User: The target is a bacterial YchJ-like middle NTF2-like domain-containing protein, or possibly one domain of it: MPTETNGLCPCGSQKEYRDCCGRFLEKKALPPTAEALMRSRYTAYVKGDLDYLVETDFHEVDREATKAWMQSATFYRLEILKVYRGKALDKKGRIEFKAWYRDEEGEERIHHELSDFEKYKGRWYYSGGLAAT

The starting design is this antibody Fv: VH: EVQLVQSGAEVKKPGESLKISCKGSGYTFTRAYIGWVRQMPGKGLEWMGLINPSTSSTEYSPSFQGQVTISADKSITTAYLQWSSLKASDTAMYYCARISTGPSNYLDSWGQGTLVTVSS VL: DIVMTQTPLSSPVTLGQPASISCRSSQSLLTDNGRTYLSWLQQRPGQPPRLLIYEVSKRFSGVPDRFSGSGAGTDFTLKISRVEAEDVGVYYCMQMKGVLFTFGGGTKVEIK

Modelled complex:
């Protein structure tokens, strides 16, 4: 089912949602770069789209833990700090980012991660990360 | 049971190359990062760097950047630590360790160590 | 680089008595997500290190409850409530804030 497409994409790209992450979450296109995938996964956290997170992880996902995390955090800002490779013709990519959220007590927190991405059979996947860079 | 099994002890001369291995079993090898730790004789532990075995992406401690190469062959569930030209100061015990896969950071499993002796 | 300083260098302890090991970091280990990635490792003579405590105070699986960790910010402590013969070895603190990890210099625990 299409989601509401009005307004700017939560990923902070300054594009309309329907022309940015909405294309990927609504399965109208595949993310063409590691950055596009990363932004779409962030937007999936914002929108509570657990299936998208499972489908775009290269490895098996602990669904209960991921759902609990999504429900415990209200994400409101994404900042990409560094991008290494992950362009359309690459097979691997690495992205350092910060994601701001409010926890269940209303405290502002930052999820800071150096994330790895890989392309497999023409699709980009999240393939692990290191917290707190 | 998670296990990291390292290759056997090495006796080398300065200037020689060397590649030591760390074979993981009992888990999905590509899901967890592998790190390398040096312990010089009678000394403490030193972090060398890590690799994501799925992507081969690496991070090195500044002291080891350009001094060693960390690599992996996921088809045989093995990580490697490699020198192109050994020095006597490379004499040490080398451990591989698995980094936790959850939201935390810790080293949850360790190899038995590989003793490397480099003598002129 | 975050420097980790351990005291004492050596801790001779009477069997059955407590031991306390201090670890201080050159900067706060509290991350922006509210976690503190401080671990304690044990290295028995002739053995690889093994994990005892992670995230300051969480005991790793199979670690006896006589081991406990505490602290915050820059100051951390490992306690052994009753030292047993098998506890002889060198103990290290380790920080994993970011991707540039560092160890303390180690504290040798021995039976006197």
């Amino acid at each position: 089912m299409p989601t509401e497409t009005n307004g700017l994409c939560p990923c902070g790209s300054q594009k309309e949602y329907r022309d940015c992450c909405g294309r990927f979450l609504e399965k109208k296109a595949l993310p063409p770069t590691a950055e596009a995938l990363m932004r779409s996964r962030y937007t999936a956290y914002v929108k509570g789209d657990l299936d998208y997170l499972v489908e775009t992880d290269f490895h098996e996902v602990d669904r209960e833990a991921t759902k609990a995390w999504m429900q415990s955090a209200t994400f409101y800002r994404l900042e990409i700090l560094k991008v290494y490779r992950g362009k359309a013709l690459d097979k691997k990519g690495r992205i350092e980012f910060k994601a701001w959220y409010r926890d269940e007590e209303g405290e502002e927190r930052i999820h800071h991660e150096l994330s790895d991405f890989e392309k497999y059979k023409g699709r980009w996947y999240y393939s692990g990360g290191l917290a707190a860079t | 049971e998670v296990q990291l099994v390292q290759s056997g002890a090495e006796v080398k001369k300065p200037g020689e190359s060397l590649k030591i291995s760390c074979k993981g079993s009992g888990y999905t090898f590509t899901r967890a990062y592998i790190g390398w730790v040096r312990q010089m004789p009678g000394k403490g532990l030193e972090w060398m760097g890590l690799i994501n075995p799925s992507t081969s992406s690496t991070e090195y401690s500044p002291s080891f950047q350009g001094q060693v190469t960390i690599s992996a062959d996921k088809s045989i569930t093995t990580a490697y630590l490699q020198w192109s030209s050994l020095k006597a100061s490379d004499t040490a015990m080398y451990y591989c360790a698995r980094i936790s896969t959850g939201p935390s950071n810790y080293l949850d499993s360790w190899g038995q160590g590989t003793l490397v002796t480099v003598s002129s | 680089d975050i420097v980790m300083t351990q005291t004492p260098l050596s801790s001779p302890v009477t069997l059955g008595q407590p031991a306390s090991i201090s670890c201080r970091s050159s900067q706060s280990l509290l991350t922006d997500n509210g976690r503190t990635y401080l671990s304690w490792l044990q290295q028995r003579p002739g053995q690889p290190p093994r994990l005892l405590i992670y995230e300051v105070s969480k005991r790793f699986s199979g670690v006896p409850d006589r081991f406990s960790g505490s602290g915050a910010g820059t100051d951390f402590t490992l306690k052994i409530s009753r030292v047993e013969a098998e506890d002889v070895g060198v103990y290290y603190c380790m920080q994993m804030k970011g991707v540039l990890f560092t160890f303390g210099g180690g504290t040798k625990v021995e039976i006197k």

How does it sit?

Advisor: Mostly against the target's strands. All structures here are computed, as is every verdict on whether a swap strengthens, weakens or maintains binding; nothing is measured. Numbering is sequential along each chain, with H: and L: marking heavy and light chains and target residues unprefixed.

H:Tyr33, H:Asn52 and H:Ser57 hydrogen-bond to Asp116, and H:Ser54 to Glu118 and Ser127. Salt bridges join H:Glu59 to Arg94 and H:Lys74 to Glu118. H:Tyr33, H:Leu50 and L:Val99 gather around Leu130, while CDR-H1 meets His59 and CDR-L1 pairs its backbone with that of Ile110.

User: What happens with lysine in place of H:Arg31, glutamine in place of H:Ser57, tyrosine in place of L:Asp32 and tryptophan in place of L:Asn33?

Advisor: The arginine contacts His59 and Glu60, the serine bonds to Asp116, and both light-chain residues pair with Ile110. Predicted affinity falls sharply, and no reliable placement emerges. Adjacent bulky rings may disrupt the backbone pairing, but no swap can be singled out.

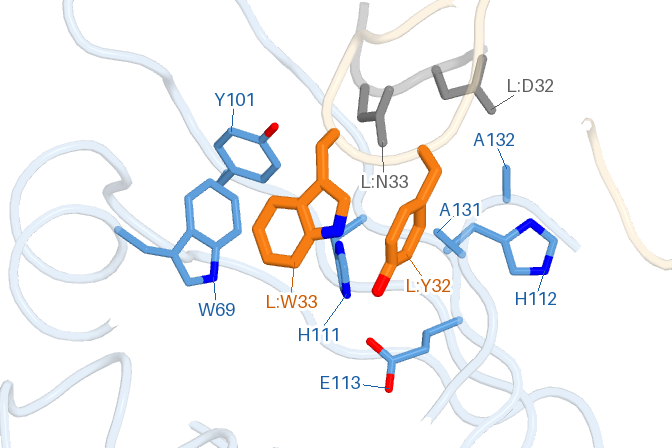
Tryptophan in place of L:Asn33 and tyrosine in place of L:Asp32, overlaid on the earlier pose, with old side chains gray, new ones orange and target residues including Trp69 and His111 blue. Throughout, dashed lines are the polar contacts of just the one model drawn; a bond that most other predictions lack is treated as absent in the text.

User: And glutamate in place of L:Asp32?

Advisor: The aspartate rests against Ile110 and shares a backbone hydrogen bond with it. Predicted binding is improved, making this design the current lead. Glutamate keeps those contacts and adds a salt bridge to Lys98, probably because its extra methylene brings the charge within reach.

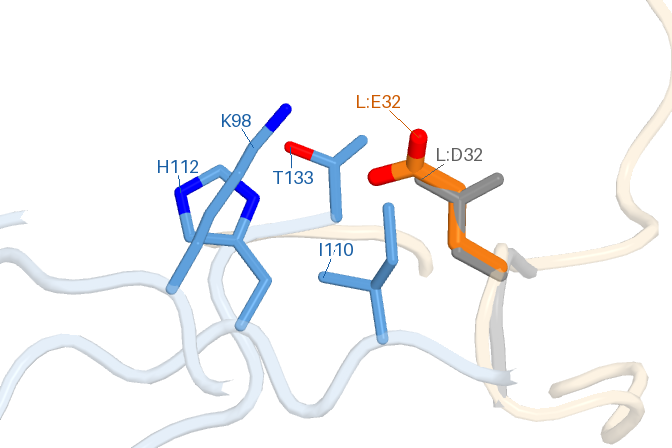
Glutamate in place of L:Asp32, with Lys98 and Ile110.

User: What about asparagine in place of H:Thr55?

Advisor: In the current lead, this CDR-H2 threonine lies against Glu118. Predicted binding is greatly reduced. Asparagine touches Asp116 and Glu118 and bonds to the Phe117 backbone, and L:Tyr37 meets Ala131. However, the bonds from H:Ser54 to Ser127 and H:Ser57 to Asp116 disappear, suggesting the loop accommodates the amide poorly.

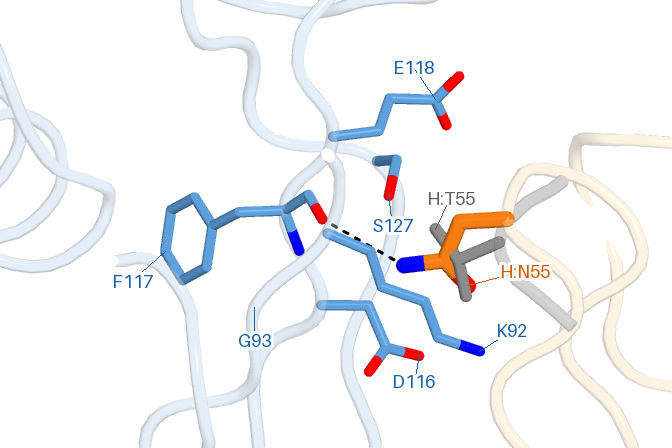
Asparagine in place of H:Thr55, with Asp116, Phe117 and Glu118.

User: How does isoleucine in place of H:Thr55 fare?

Advisor: It replaces the same threonine beside Glu118, and predicted affinity falls steeply. Isoleucine contacts Lys92, Asp116 and Glu118, its backbone bonding to Lys92. Elsewhere, H:Ser57 bonds to Arg94 and L:Tyr37 touches Ala131. These gains don't explain the result; perhaps a larger, greasy side chain suits these charged surroundings badly.

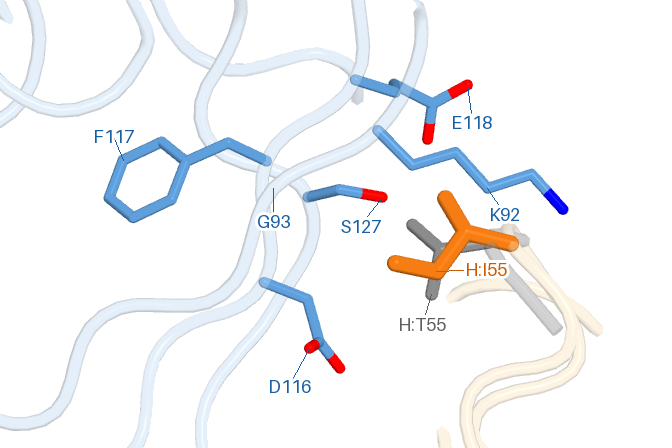
Isoleucine in place of H:Thr55, with Lys92, Asp116 and Glu118.

User: And phenylalanine in place of L:Gly98?

Advisor: This CDR-L3 glycine only grazes Ala131, Ala132 and Thr133. Predicted binding is essentially unchanged, so glycine stays. The ring settles against His112 and Ala132 while L:Lys97 loses touch with Thr133, plausibly an even trade.

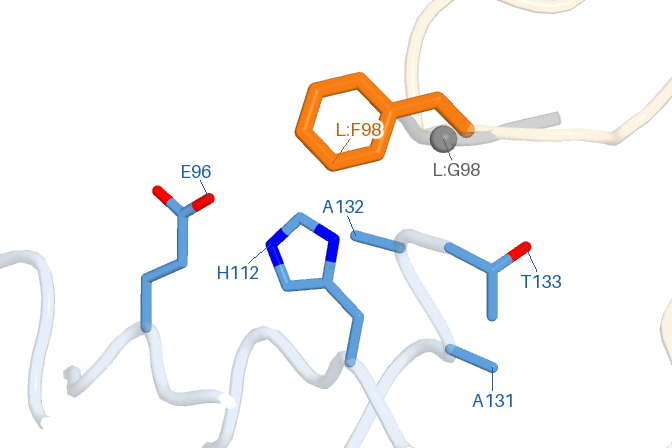
Phenylalanine in place of L:Gly98, with His112, Ala132 and Thr133.

User: What does glutamate in place of H:Thr55 do?

Advisor: Again the threonine's partner is Glu118. There is a large fall in predicted affinity, with no dependable pose. Repulsion from Asp116 and Glu118 may contribute, but since amide, hydrocarbon and acid all fare badly, the likelier shared cause is a site fitted to compact threonine.

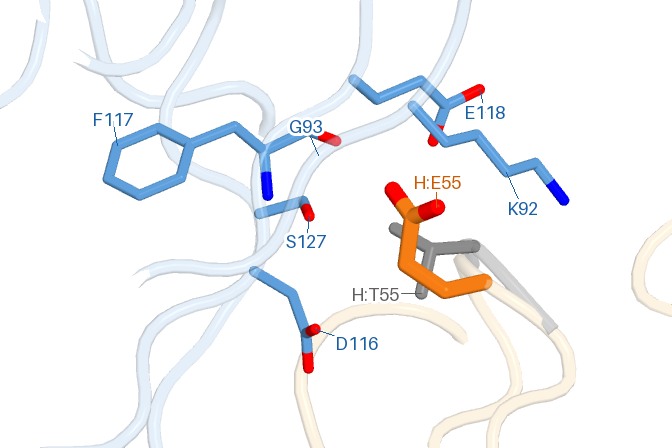
Glutamate in place of H:Thr55, with Asp116 and Glu118.

User: Suppose a design has threonine in place of H:Arg31, histidine in place of H:Tyr33, valine in place of H:Glu59 and tyrosine in place of L:Glu32?

Advisor: H:Arg31 contacts His59 and Glu60, while H:Tyr33 bonds to Asp116 and Gly129 and covers Gly128 through Leu130. H:Glu59 engages Arg94 and Leu114, and L:Glu32 engages Lys98 and Ile110. Predicted binding is much reduced, and the antibody sits differently.

H:Thr31 brushes Arg94, H:His33 bonds to Arg94 and touches Leu114 and Leu130, H:Val59 has no lasting partner, and L:Tyr32 meets Trp69, His111 and Ala131. Losing the salt bridges together with the tyrosine's network probably undoes the original arrangement.

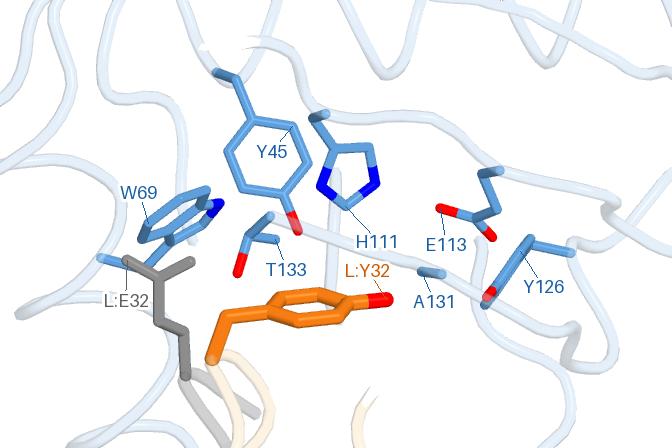
Tyrosine in place of L:Glu32, with Trp69, His111 and Ala131, the old binder overlaid on the new pose.

User: What about aspartate in place of H:Thr28, leucine in place of H:Ser54, tryptophan in place of H:Thr58 and arginine in place of H:Glu59?

Advisor: H:Thr28 skims His59, H:Ser54 bonds to Glu118 and Ser127, and both the H:Thr58 backbone and H:Glu59 hold Arg94. Predicted affinity falls a long way, leaving the pose uncertain. Removing the serine hydroxyl and facing Arg94 with a positive charge are plausible causes, though neither is isolated.

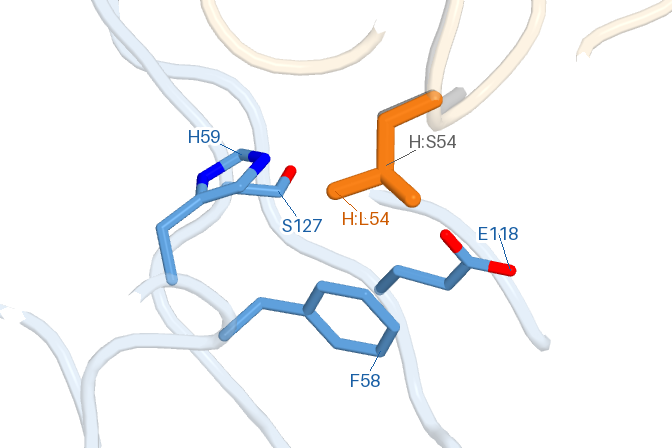
Leucine in place of H:Ser54, with Glu118 and Ser127.

User: And isoleucine in place of L:Val99?

Advisor: This CDR-L3 valine leans on Leu130. The swap leaves predicted binding about unchanged and is not kept. Isoleucine touches Leu114 and Ala132 instead, while the bonds from H:Ser57 to Asp116 and H:Thr58 to Arg94 are lost. The new packing may just offset the losses.

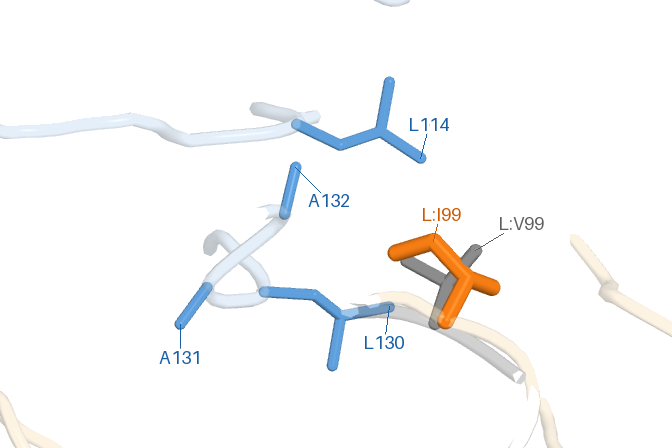
Isoleucine in place of L:Val99, with Leu114, Leu130 and Ala132.

User: What comes of glutamine in place of H:Thr28, serine in place of H:Arg31, glutamine in place of L:Asn33 and leucine in place of L:Gly98?

Advisor: H:Thr28 skims His59, H:Arg31 touches it and bonds to the Glu60 backbone, L:Asn33 pairs with Ile110, and L:Gly98 grazes Ala131 through Thr133. Predicted binding is reduced. Both new heavy-chain residues rest on His59, L:Gln33 bonds to His111, and L:Leu98 makes only glancing contacts. The lost bonds to Glu60 and Ile110 may outweigh these additions.

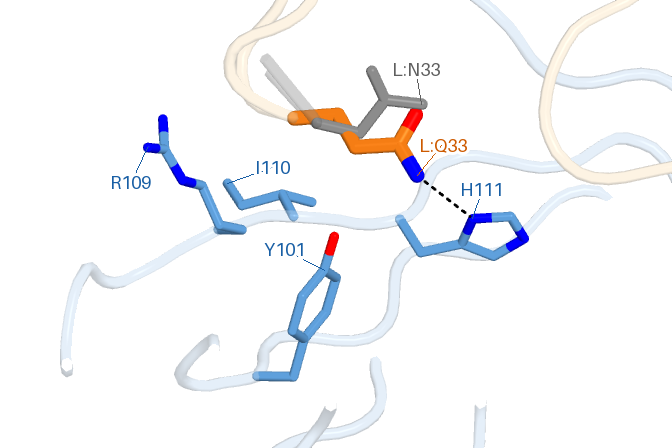
Glutamine in place of L:Asn33, with Ile110 and His111.

User: How about lysine in place of H:Asn52, isoleucine in place of H:Thr55, glutamine in place of H:Thr58 and isoleucine in place of L:Asn33?

Advisor: H:Asn52 bonds to Asp116 and the Ser127 backbone; the others contact Glu118, Arg94 and Ile110, respectively. Predicted affinity falls heavily, and the antibody cannot be placed with confidence. H:Ile55 is already costly alone, and disturbing the Asp116 network could add to the damage.

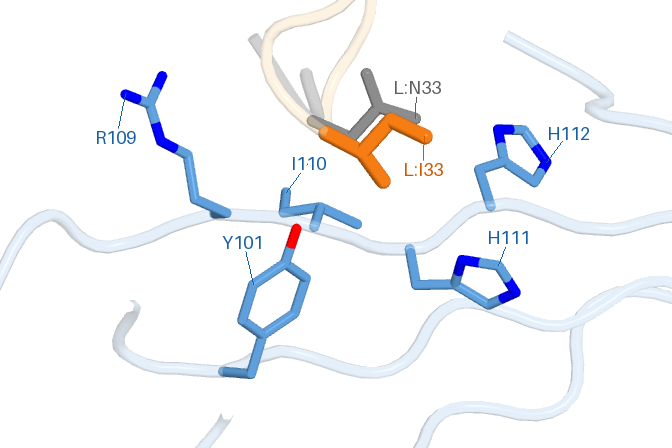
Isoleucine in place of L:Asn33, overlaid on the earlier pose, with Arg109, Ile110 and His111.

User: And glutamine in place of H:Asn105?

Advisor: This CDR-H3 asparagine hardly reaches Ala131. Predicted affinity rises, and the design becomes the current lead, retaining L:Glu32. Glutamine hydrogen-bonds to the Ala131 backbone, probably thanks to its added length. L:Tyr37 also meets Ala131, though that contact appears in poorer designs too.

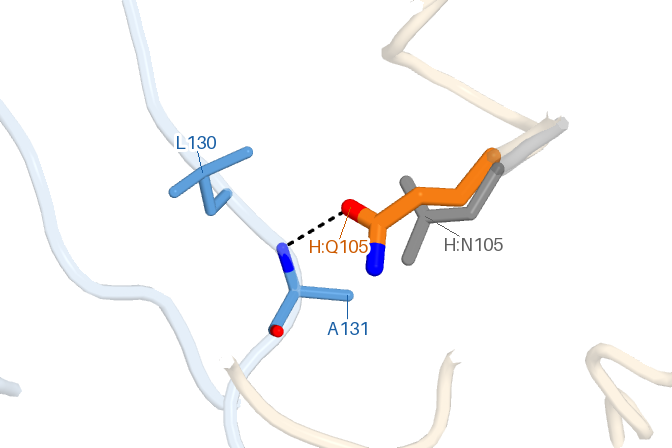
Glutamine in place of H:Asn105, with Leu130 and Ala131.

User: What happens with histidine in place of H:Ala32, arginine in place of H:Pro103, phenylalanine in place of H:Tyr106 and threonine in place of L:Met96?

Advisor: None of the old residues touches the target consistently. Predicted binding is improved, and all four swaps enter the current lead. H:Arg103 lies against Trp69 on a target helix, H:Gln105 gains contact with Leu130, and the other new residues still lack steady target partners. Arginine pairs well with aromatic rings, but the swaps could also reshape the loops, so the credit belongs to the group.

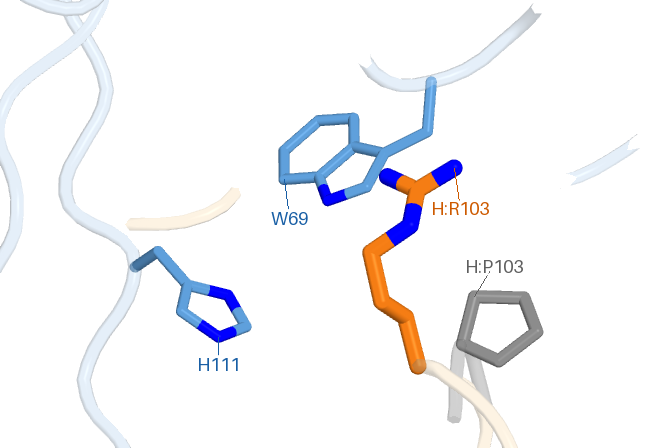
Arginine in place of H:Pro103, with Trp69 and His111.

User: And phenylalanine in place of L:Val99?

Advisor: Valine still rests on Leu130. Predicted affinity falls, so the current lead stands. Like isoleucine, phenylalanine moves to Leu114 and Ala132, so the partners alone don't explain their different outcomes. The site may tolerate slight growth but not a full ring.

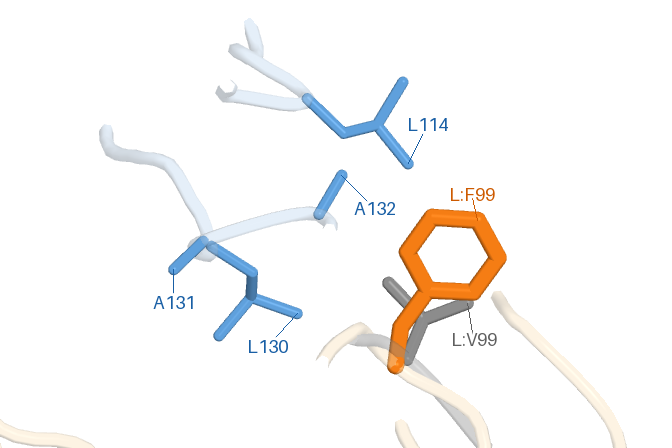
Phenylalanine in place of L:Val99, with Leu114, Leu130 and Ala132.

User: Which design is best overall?

Advisor: The one carrying H:His32, H:Arg103, H:Gln105, H:Phe106, L:Glu32 and L:Thr96. Its predicted binding is greatly improved over the start, and its interface is modelled with confidence. Its sequence is: VH: EVQLVQSGAEVKKPGESLKISCKGSGYTFTRHYIGWVRQMPGKGLEWMGLINPSTSSTEYSPSFQGQVTISADKSITTAYLQWSSLKASDTAMYYCARISTGRSQFLDSWGQGTLVTVSS VL: DIVMTQTPLSSPVTLGQPASISCRSSQSLLTENGRTYLSWLQQRPGQPPRLLIYEVSKRFSGVPDRFSGSGAGTDFTLKISRVEAEDVGVYYCMQTKGVLFTFGGGTKVEIK

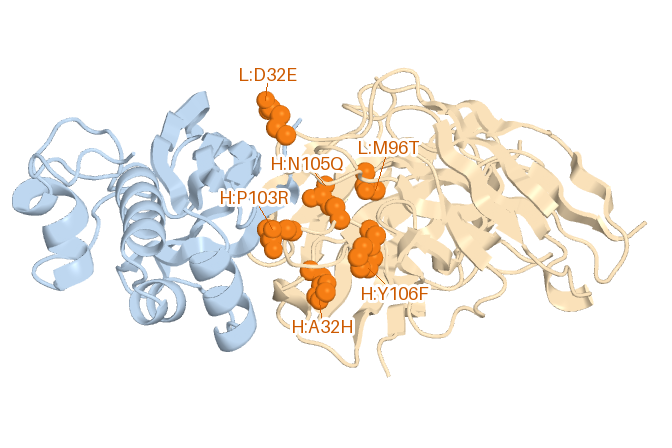
The whole final complex, with the target pale blue, the binder pale orange and side chains that differ from the start as orange spheres.

User: What does this target want from a binder?

Advisor: The predictions favor a preserved heavy-chain core: H:Tyr33 lying over Gly128 through Leu130, and small polar residues, H:Asn52, H:Ser54, H:Thr55 and H:Ser57, around Asp116 and Glu118. Nearby, H:Glu59 and H:Lys74 complement Arg94 and Glu118 in charge, aliphatic H:Leu50 and L:Val99 cover Leu130, H:Thr30 and H:Arg31 hold His59, and CDR-L1 pairs with the Ile110 backbone.

Around that core they favor a little more reach: L:Glu32 for Lys98 and H:Gln105 for the Ala131 backbone. H:Arg103 against Trp69 is supported only together with its companion swaps.

They argue against asparagine, isoleucine or glutamate in place of H:Thr55, phenylalanine in place of L:Val99, and replacing several established polar contacts at once. Extra contacts alone do not ensure higher predicted affinity.